Client: The target is the flagellar protein FliT from Natronospira: MAAVFEQEWLERLPLPRRALLERVAELQTEIAEAAAGGDWVRTSELERQRAGKLHQLYRNLDSLSGEEGEALAEVTRRLIEEDRALVDRVARERDRLGVELGSLRRGQRAVDAYTRHAEG

The starting nanobody, numbered sequentially, is: QVQLVESGGGLVQAGGSLKVSCAASGREYDIPVMAWFRQAPGKEREFVSGITWLGMKLYADSVKGRFTISRDNTKNTVSLQMDSLKPEDTAVYYCAAFTFDDDEQQEQGDYDYWGQGTQVTVSS

Consultant: Every structure and binding effect discussed here is a computed prediction, not a measurement.

Client: What does Phe98Asp do in the nanobody's CDR3?

Consultant: Phe98 rests against the target's Pro16 and Leu20. With aspartate, the modelled interface deteriorates sharply, and no reliable pose emerges. A small, charged side chain probably suits this nonpolar patch poorly.

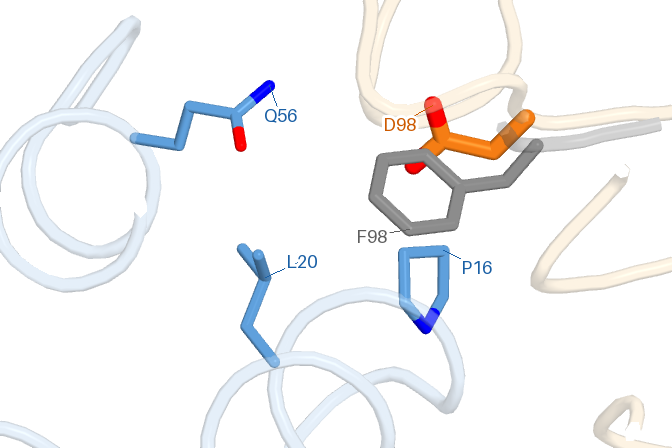
Phe98Asp near target Pro16 and Leu20, with the old side chain gray, the new one orange and target residues blue. Dashes in these pictures mark polar contacts in a single prediction; some don't hold up in repeat predictions, and the text doesn't count them.

Client: What about Val33Ile with Gly109Glu?

Consultant: Val33, in CDR1, touches target Leu15, while Gly109, in CDR3, grazes target Asn60 and Ser63. The modelled interface deteriorates severely, leaving the binder's placement uncertain. Extra bulk or the added charge could be responsible, but the two cannot be separated.

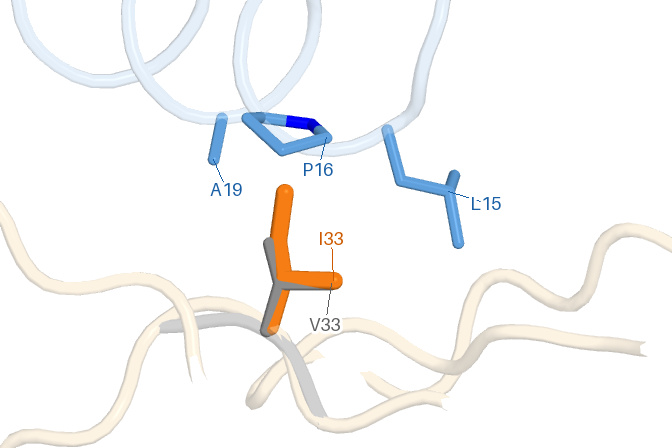
Val33Ile, overlaid on the baseline pose, near target Leu15, Pro16 and Ala19.

Client: And Pro32Asn with Asp110Thr?

Consultant: Pro32, in CDR1, brushes target Ala19. Asp110, in CDR3, contacts target Pro16 and forms a salt bridge with Arg17. This pair makes the modelled interface deteriorate greatly, with no dependable pose. Threonine cannot keep the salt bridge, though losing proline's rigidity may also matter.

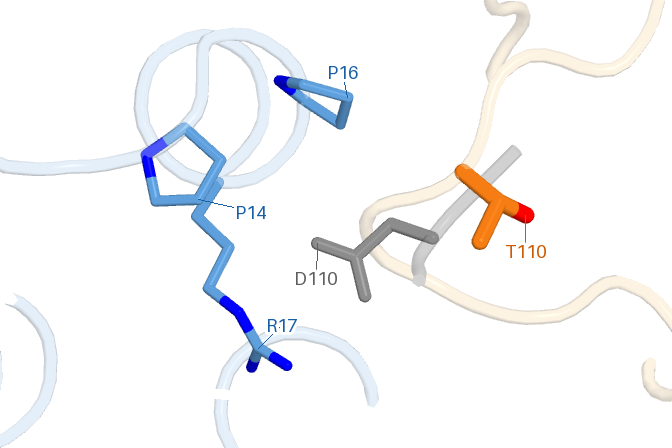
Asp110Thr beside target Pro14, Pro16 and Arg17.

Client: How does Tyr111Leu fare?

Consultant: Tyr111, in CDR3, lies against target Pro16. The modelled interface deteriorates drastically, and the variant has no convincing placement. Aromatic rings pack well on proline, and a hydrophobic side chain alone seems insufficient here.

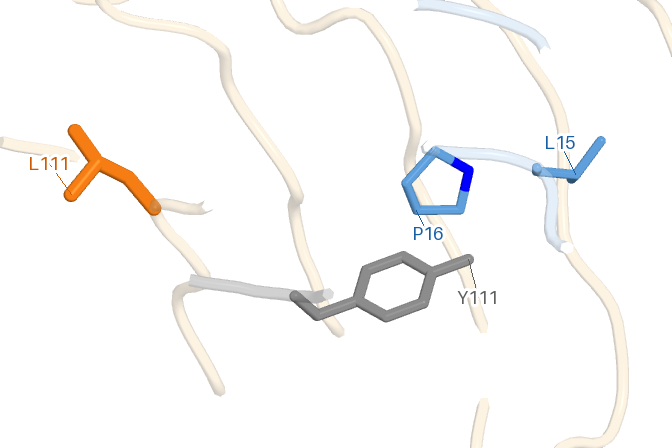
Tyr111Leu, overlaid on the baseline pose, near target Leu15 and Pro16.

Client: What happens with Gly50Trp in CDR2?

Consultant: Gly50 only skims target Leu15. There is a large deterioration in the modelled interface, without a trustworthy pose. There may simply be no room for tryptophan.

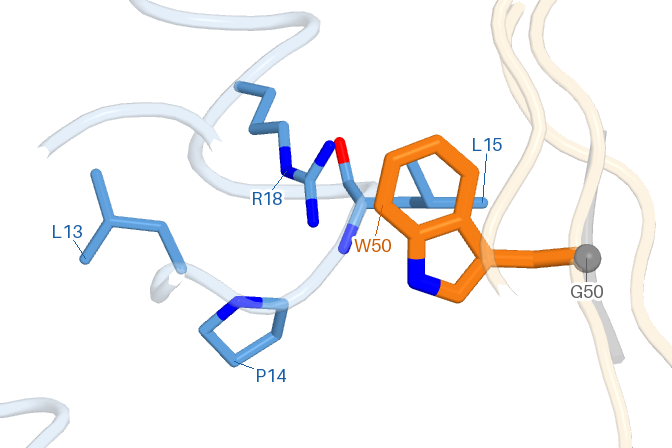
Gly50Trp, overlaid on the baseline pose, near target Pro14, Leu15 and Arg18.

Client: And Gly109Asn?

Consultant: The baseline is still the starting design, where Gly109 grazes target Asn60 and Ser63. The modelled interface holds about steady. Asn109 lightly touches target Pro16 and Asn60, and binder Met56 loses contact with target Leu15. The position seems to tolerate a small neutral side chain, but the baseline keeps glycine.

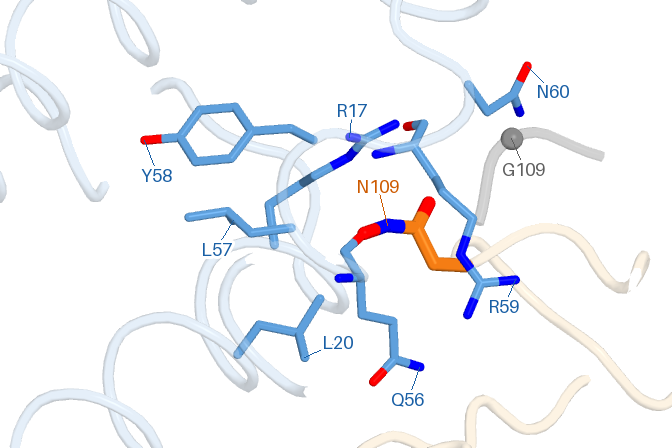
Gly109Asn near target Arg17, Gln56 and Asn60, with the old binder overlaid on the new pose.

Client: What does Leu58Asp do?

Consultant: Leu58, in CDR2, packs against target Leu15 and Arg18. The modelled interface improves, and this variant becomes the baseline. Asp58 still touches Leu15 and adds a salt bridge to Arg18, probably making better use of that positive charge. Elsewhere, binder Val33 picks up target Pro16, and binder Asp110 packs against target Arg17.

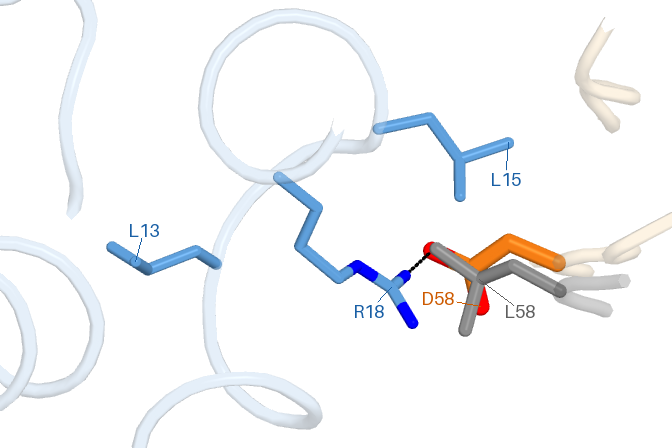
Leu58Asp beside target Leu13, Leu15 and Arg18.

Client: How about Tyr111Ser?

Consultant: Tyr111 still touches target Pro16 in this baseline. With serine, the modelled interface deteriorates heavily, and the pose is unresolved. Serine presumably cannot fill the space the ring occupies.

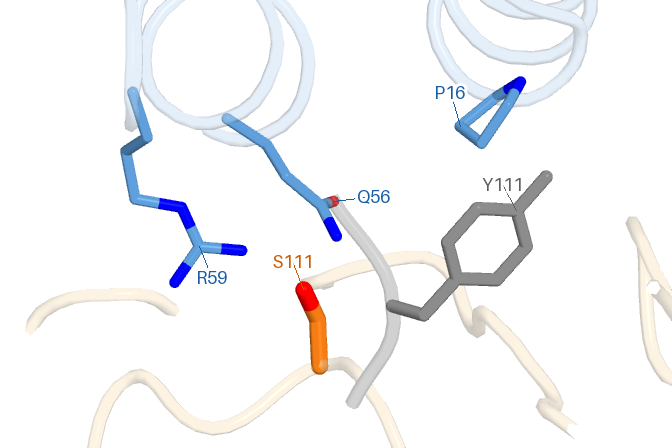
Tyr111Ser, overlaid on the baseline pose, near target Pro16, Gln56 and Arg59.

Client: And Tyr111Arg?

Consultant: This replaces the same ring on target Pro16. Again the modelled interface deteriorates steeply, with no credible pose. Since hydrophobic, small and long charged replacements all fare badly, tyrosine's shape probably matters, either against the target or in supporting CDR3.

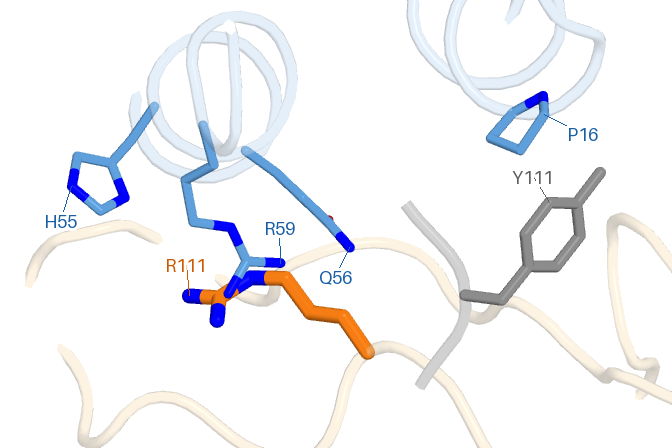
Tyr111Arg, overlaid on the baseline pose, near target Pro16, Gln56 and Arg59.

Client: What comes of Phe100His in CDR3?

Consultant: Phe100 nestles among target Ala19, Leu20, Arg23 and Lys53. The modelled interface deteriorates by a wide margin. His100 keeps those neighbours and adds a backbone hydrogen bond to Lys53. However, binder Phe98 and Thr99 lose their contacts with target Gln56, and binder Val33 leaves target Pro16. A smaller, more polar ring may fill this site less well, despite touching the same residues.

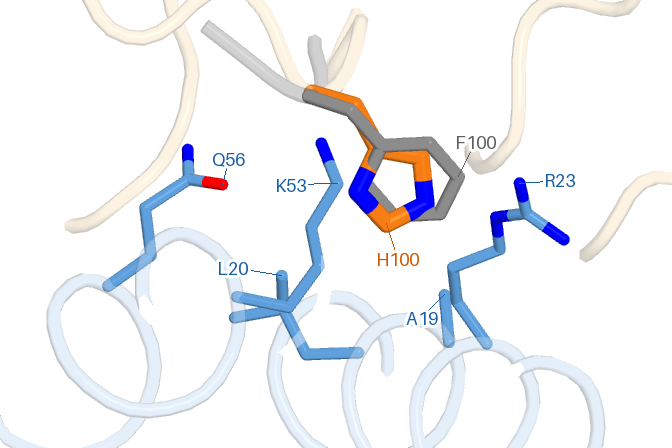
Phe100His among target Ala19, Leu20, Arg23 and Lys53.

Client: What about Asp110Glu?

Consultant: Asp110 packs against target Pro16 and Arg17, forming a salt bridge with the latter. The modelled interface is essentially unchanged, so the baseline stays. Glu110 keeps the bridge, touches target Pro14 and Pro16, and hydrogen-bonds to Ser63, while binder Val33 loses target Pro16. The negative charge seems to count for more than side-chain length.

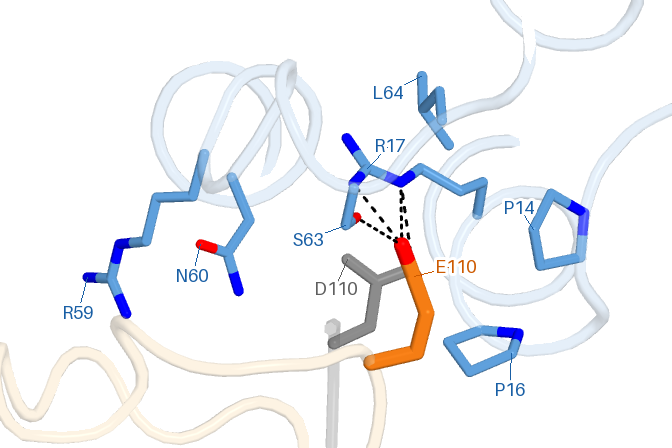
Asp110Glu near target Pro14, Pro16, Arg17 and Ser63.

Client: And Asp112Glu, also in CDR3?

Consultant: Asp112 has only glancing contact with target Gln56 and Arg59. The modelled interface neither improves nor deteriorates appreciably, and the mutation is not kept. Glu112 makes no stable target contact, suggesting a peripheral position. Binder Leu54 gains target Glu22, while binder Val33, Met56 and Thr99 lose contacts.

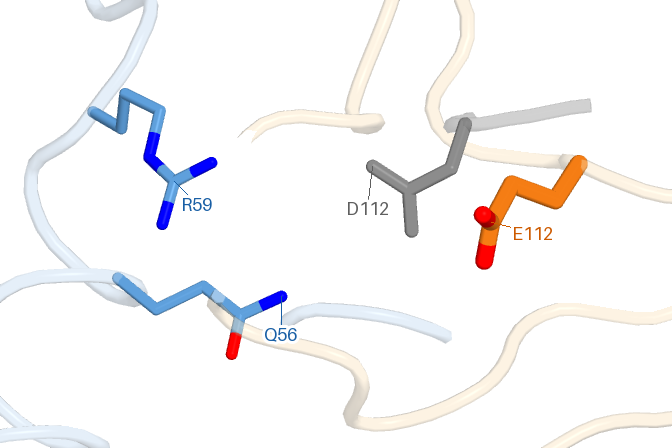
Asp112Glu near target Gln56 and Arg59.

Client: How does Met56Ser turn out?

Consultant: Met56, in CDR2, leans on target Leu15 and Arg18. Serine improves the modelled interface and joins Asp58 in the baseline. Ser56 hydrogen-bonds to Arg18, and binder Leu54 gains target Glu22, although binder Val33 loses target Pro16 and binder Phe98 and Thr99 lose target Gln56. Arg18 again appears to prefer a polar partner.

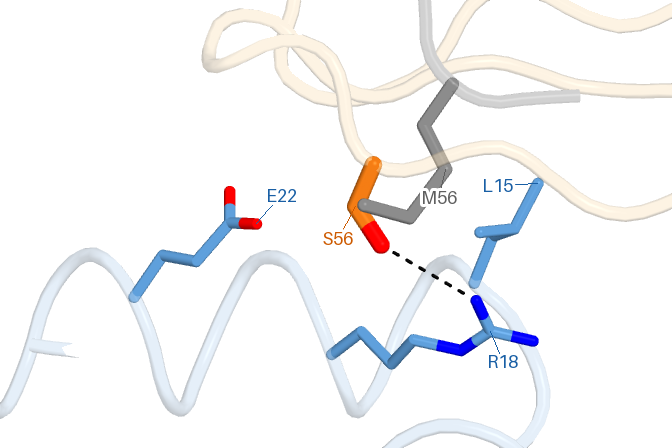
Met56Ser beside target Leu15, Arg18 and Glu22.

Client: What about Phe98Trp with Gly109Ser?

Consultant: Phe98 covers target Pro16 and Leu20, and Gly109 now just brushes Pro16. Together they improve the modelled interface, and both enter the baseline. Trp98 and Ser109 keep those respective contacts. New hydrogen bonds link binder Gln106 to target Arg59, binder Glu107 to target Asn60, and binder Gln108 to target Gln56's backbone, while binder Tyr111 leaves Pro16. The larger ring may cover the nonpolar patch better, or serine may reshape the loop, so neither earns sole credit.

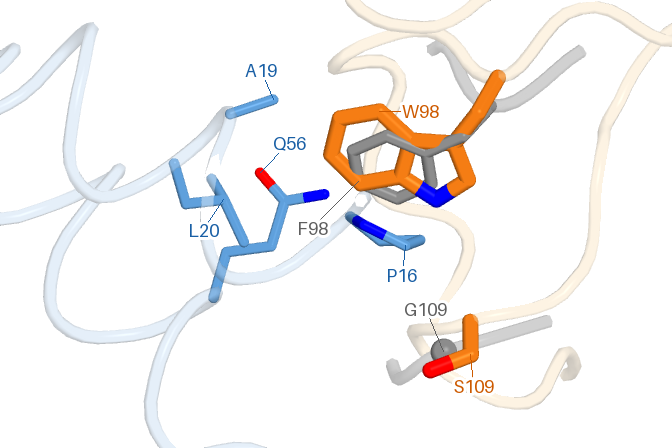
Phe98Trp and Gly109Ser, shown with target Pro16, Ala19, Leu20 and Gln56.

Client: And Phe100Leu with Glu104Pro?

Consultant: Phe100 contacts target Ala19, Leu20, Arg23 and Lys53, while Glu104, also in CDR3, skims target His55 and Arg59. The modelled interface deteriorates, so the baseline stands. Leu100 packs on Leu20 and Arg23 and makes a backbone hydrogen bond to Lys53, but misses Ala19. Pro104 only grazes Arg59. Binder Gln106 loses its bond to Arg59, and binder Gln108 stops packing on target Gln56 and Arg59. A smaller side chain at 100 or a stiffened loop could explain it.

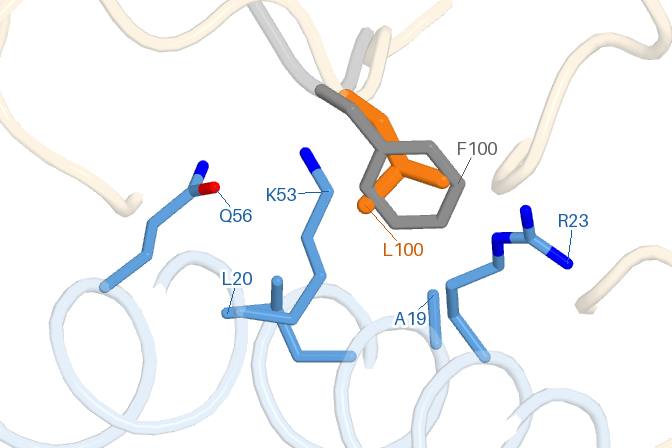
Phe100Leu among target Ala19, Leu20, Arg23 and Lys53.

Client: What does Phe100Leu do with Gln108Thr?

Consultant: Phe100 sits as before. Gln108, in CDR3, touches target Arg17, Gln56, Arg59 and Asn60, with hydrogen bonds to Gln56 and Asn60. Here too the modelled interface deteriorates, and neither mutation is kept. Leu100 again misses target Ala19, and Thr108 makes just a hydrogen bond to Arg17. Binder Thr52 loses Ala19, and binder Asp102 loses target Gln56. Threonine probably lacks glutamine's reach, but leucine may share the blame.

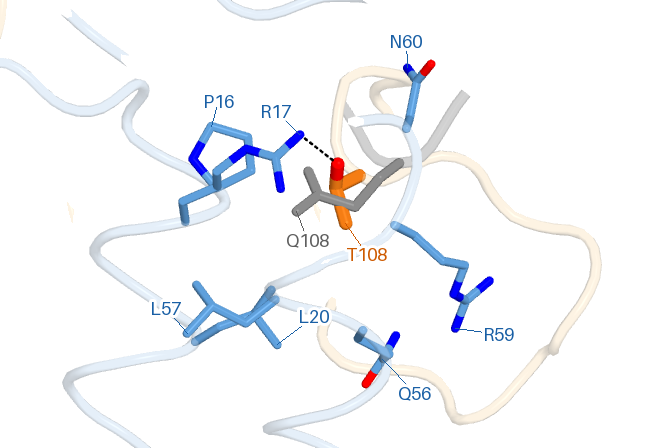
Gln108Thr near target Arg17, Gln56, Arg59 and Asn60.

Client: Which design is best overall?

Consultant: The one carrying Met56Ser, Leu58Asp, Phe98Trp and Gly109Ser. Its modelled interface is confidently placed and greatly improved over the start. Its sequence is: QVQLVESGGGLVQAGGSLKVSCAASGREYDIPVMAWFRQAPGKEREFVSGITWLGSKDYADSVKGRFTISRDNTKNTVSLQMDSLKPEDTAVYYCAAWTFDDDEQQEQSDYDYWGQGTQVTVSS

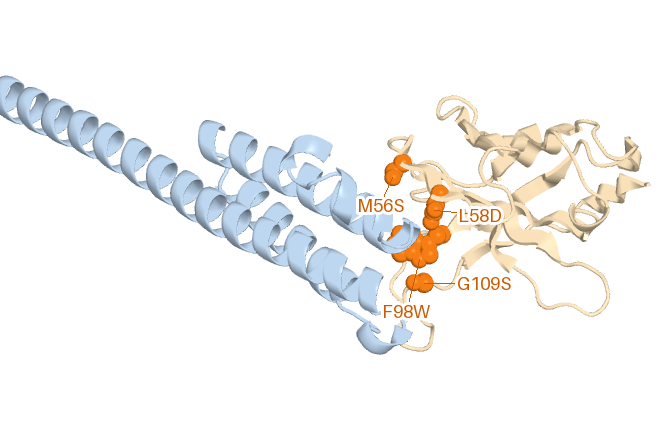
The final complex, with the target pale blue, the binder pale orange and side chains differing from the start as orange spheres.

Client: So what does this target want from a binder?

Consultant: The predictions favor aromatic packing flanked by polar contacts. Binder position 98 suits a large aromatic on target Pro16 and Leu20, and position 100 suits phenylalanine among target Ala19, Leu20, Arg23 and Lys53. Target Arg18 favors short polar partners, namely binder Ser56 and Asp58, while binder Val33 and Phe47 cover target Leu15, and binder Thr52 and Leu54 meet target Glu22.

In CDR3, the predictions favor keeping Asp102 paired with target Arg59, and Gln106, Glu107 and Gln108 hydrogen-bonded along the target's Gln56 to Asn60 stretch. Either acidic residue appears acceptable at binder position 110. Tyr111 looks worth preserving, even though it no longer packs on target Pro16.

They disfavor aspartate at binder position 98, histidine at 100, tryptophan at 50, and leucine, serine or arginine at 111. Leucine at 100 is also suspect, though it only appears alongside other mutations.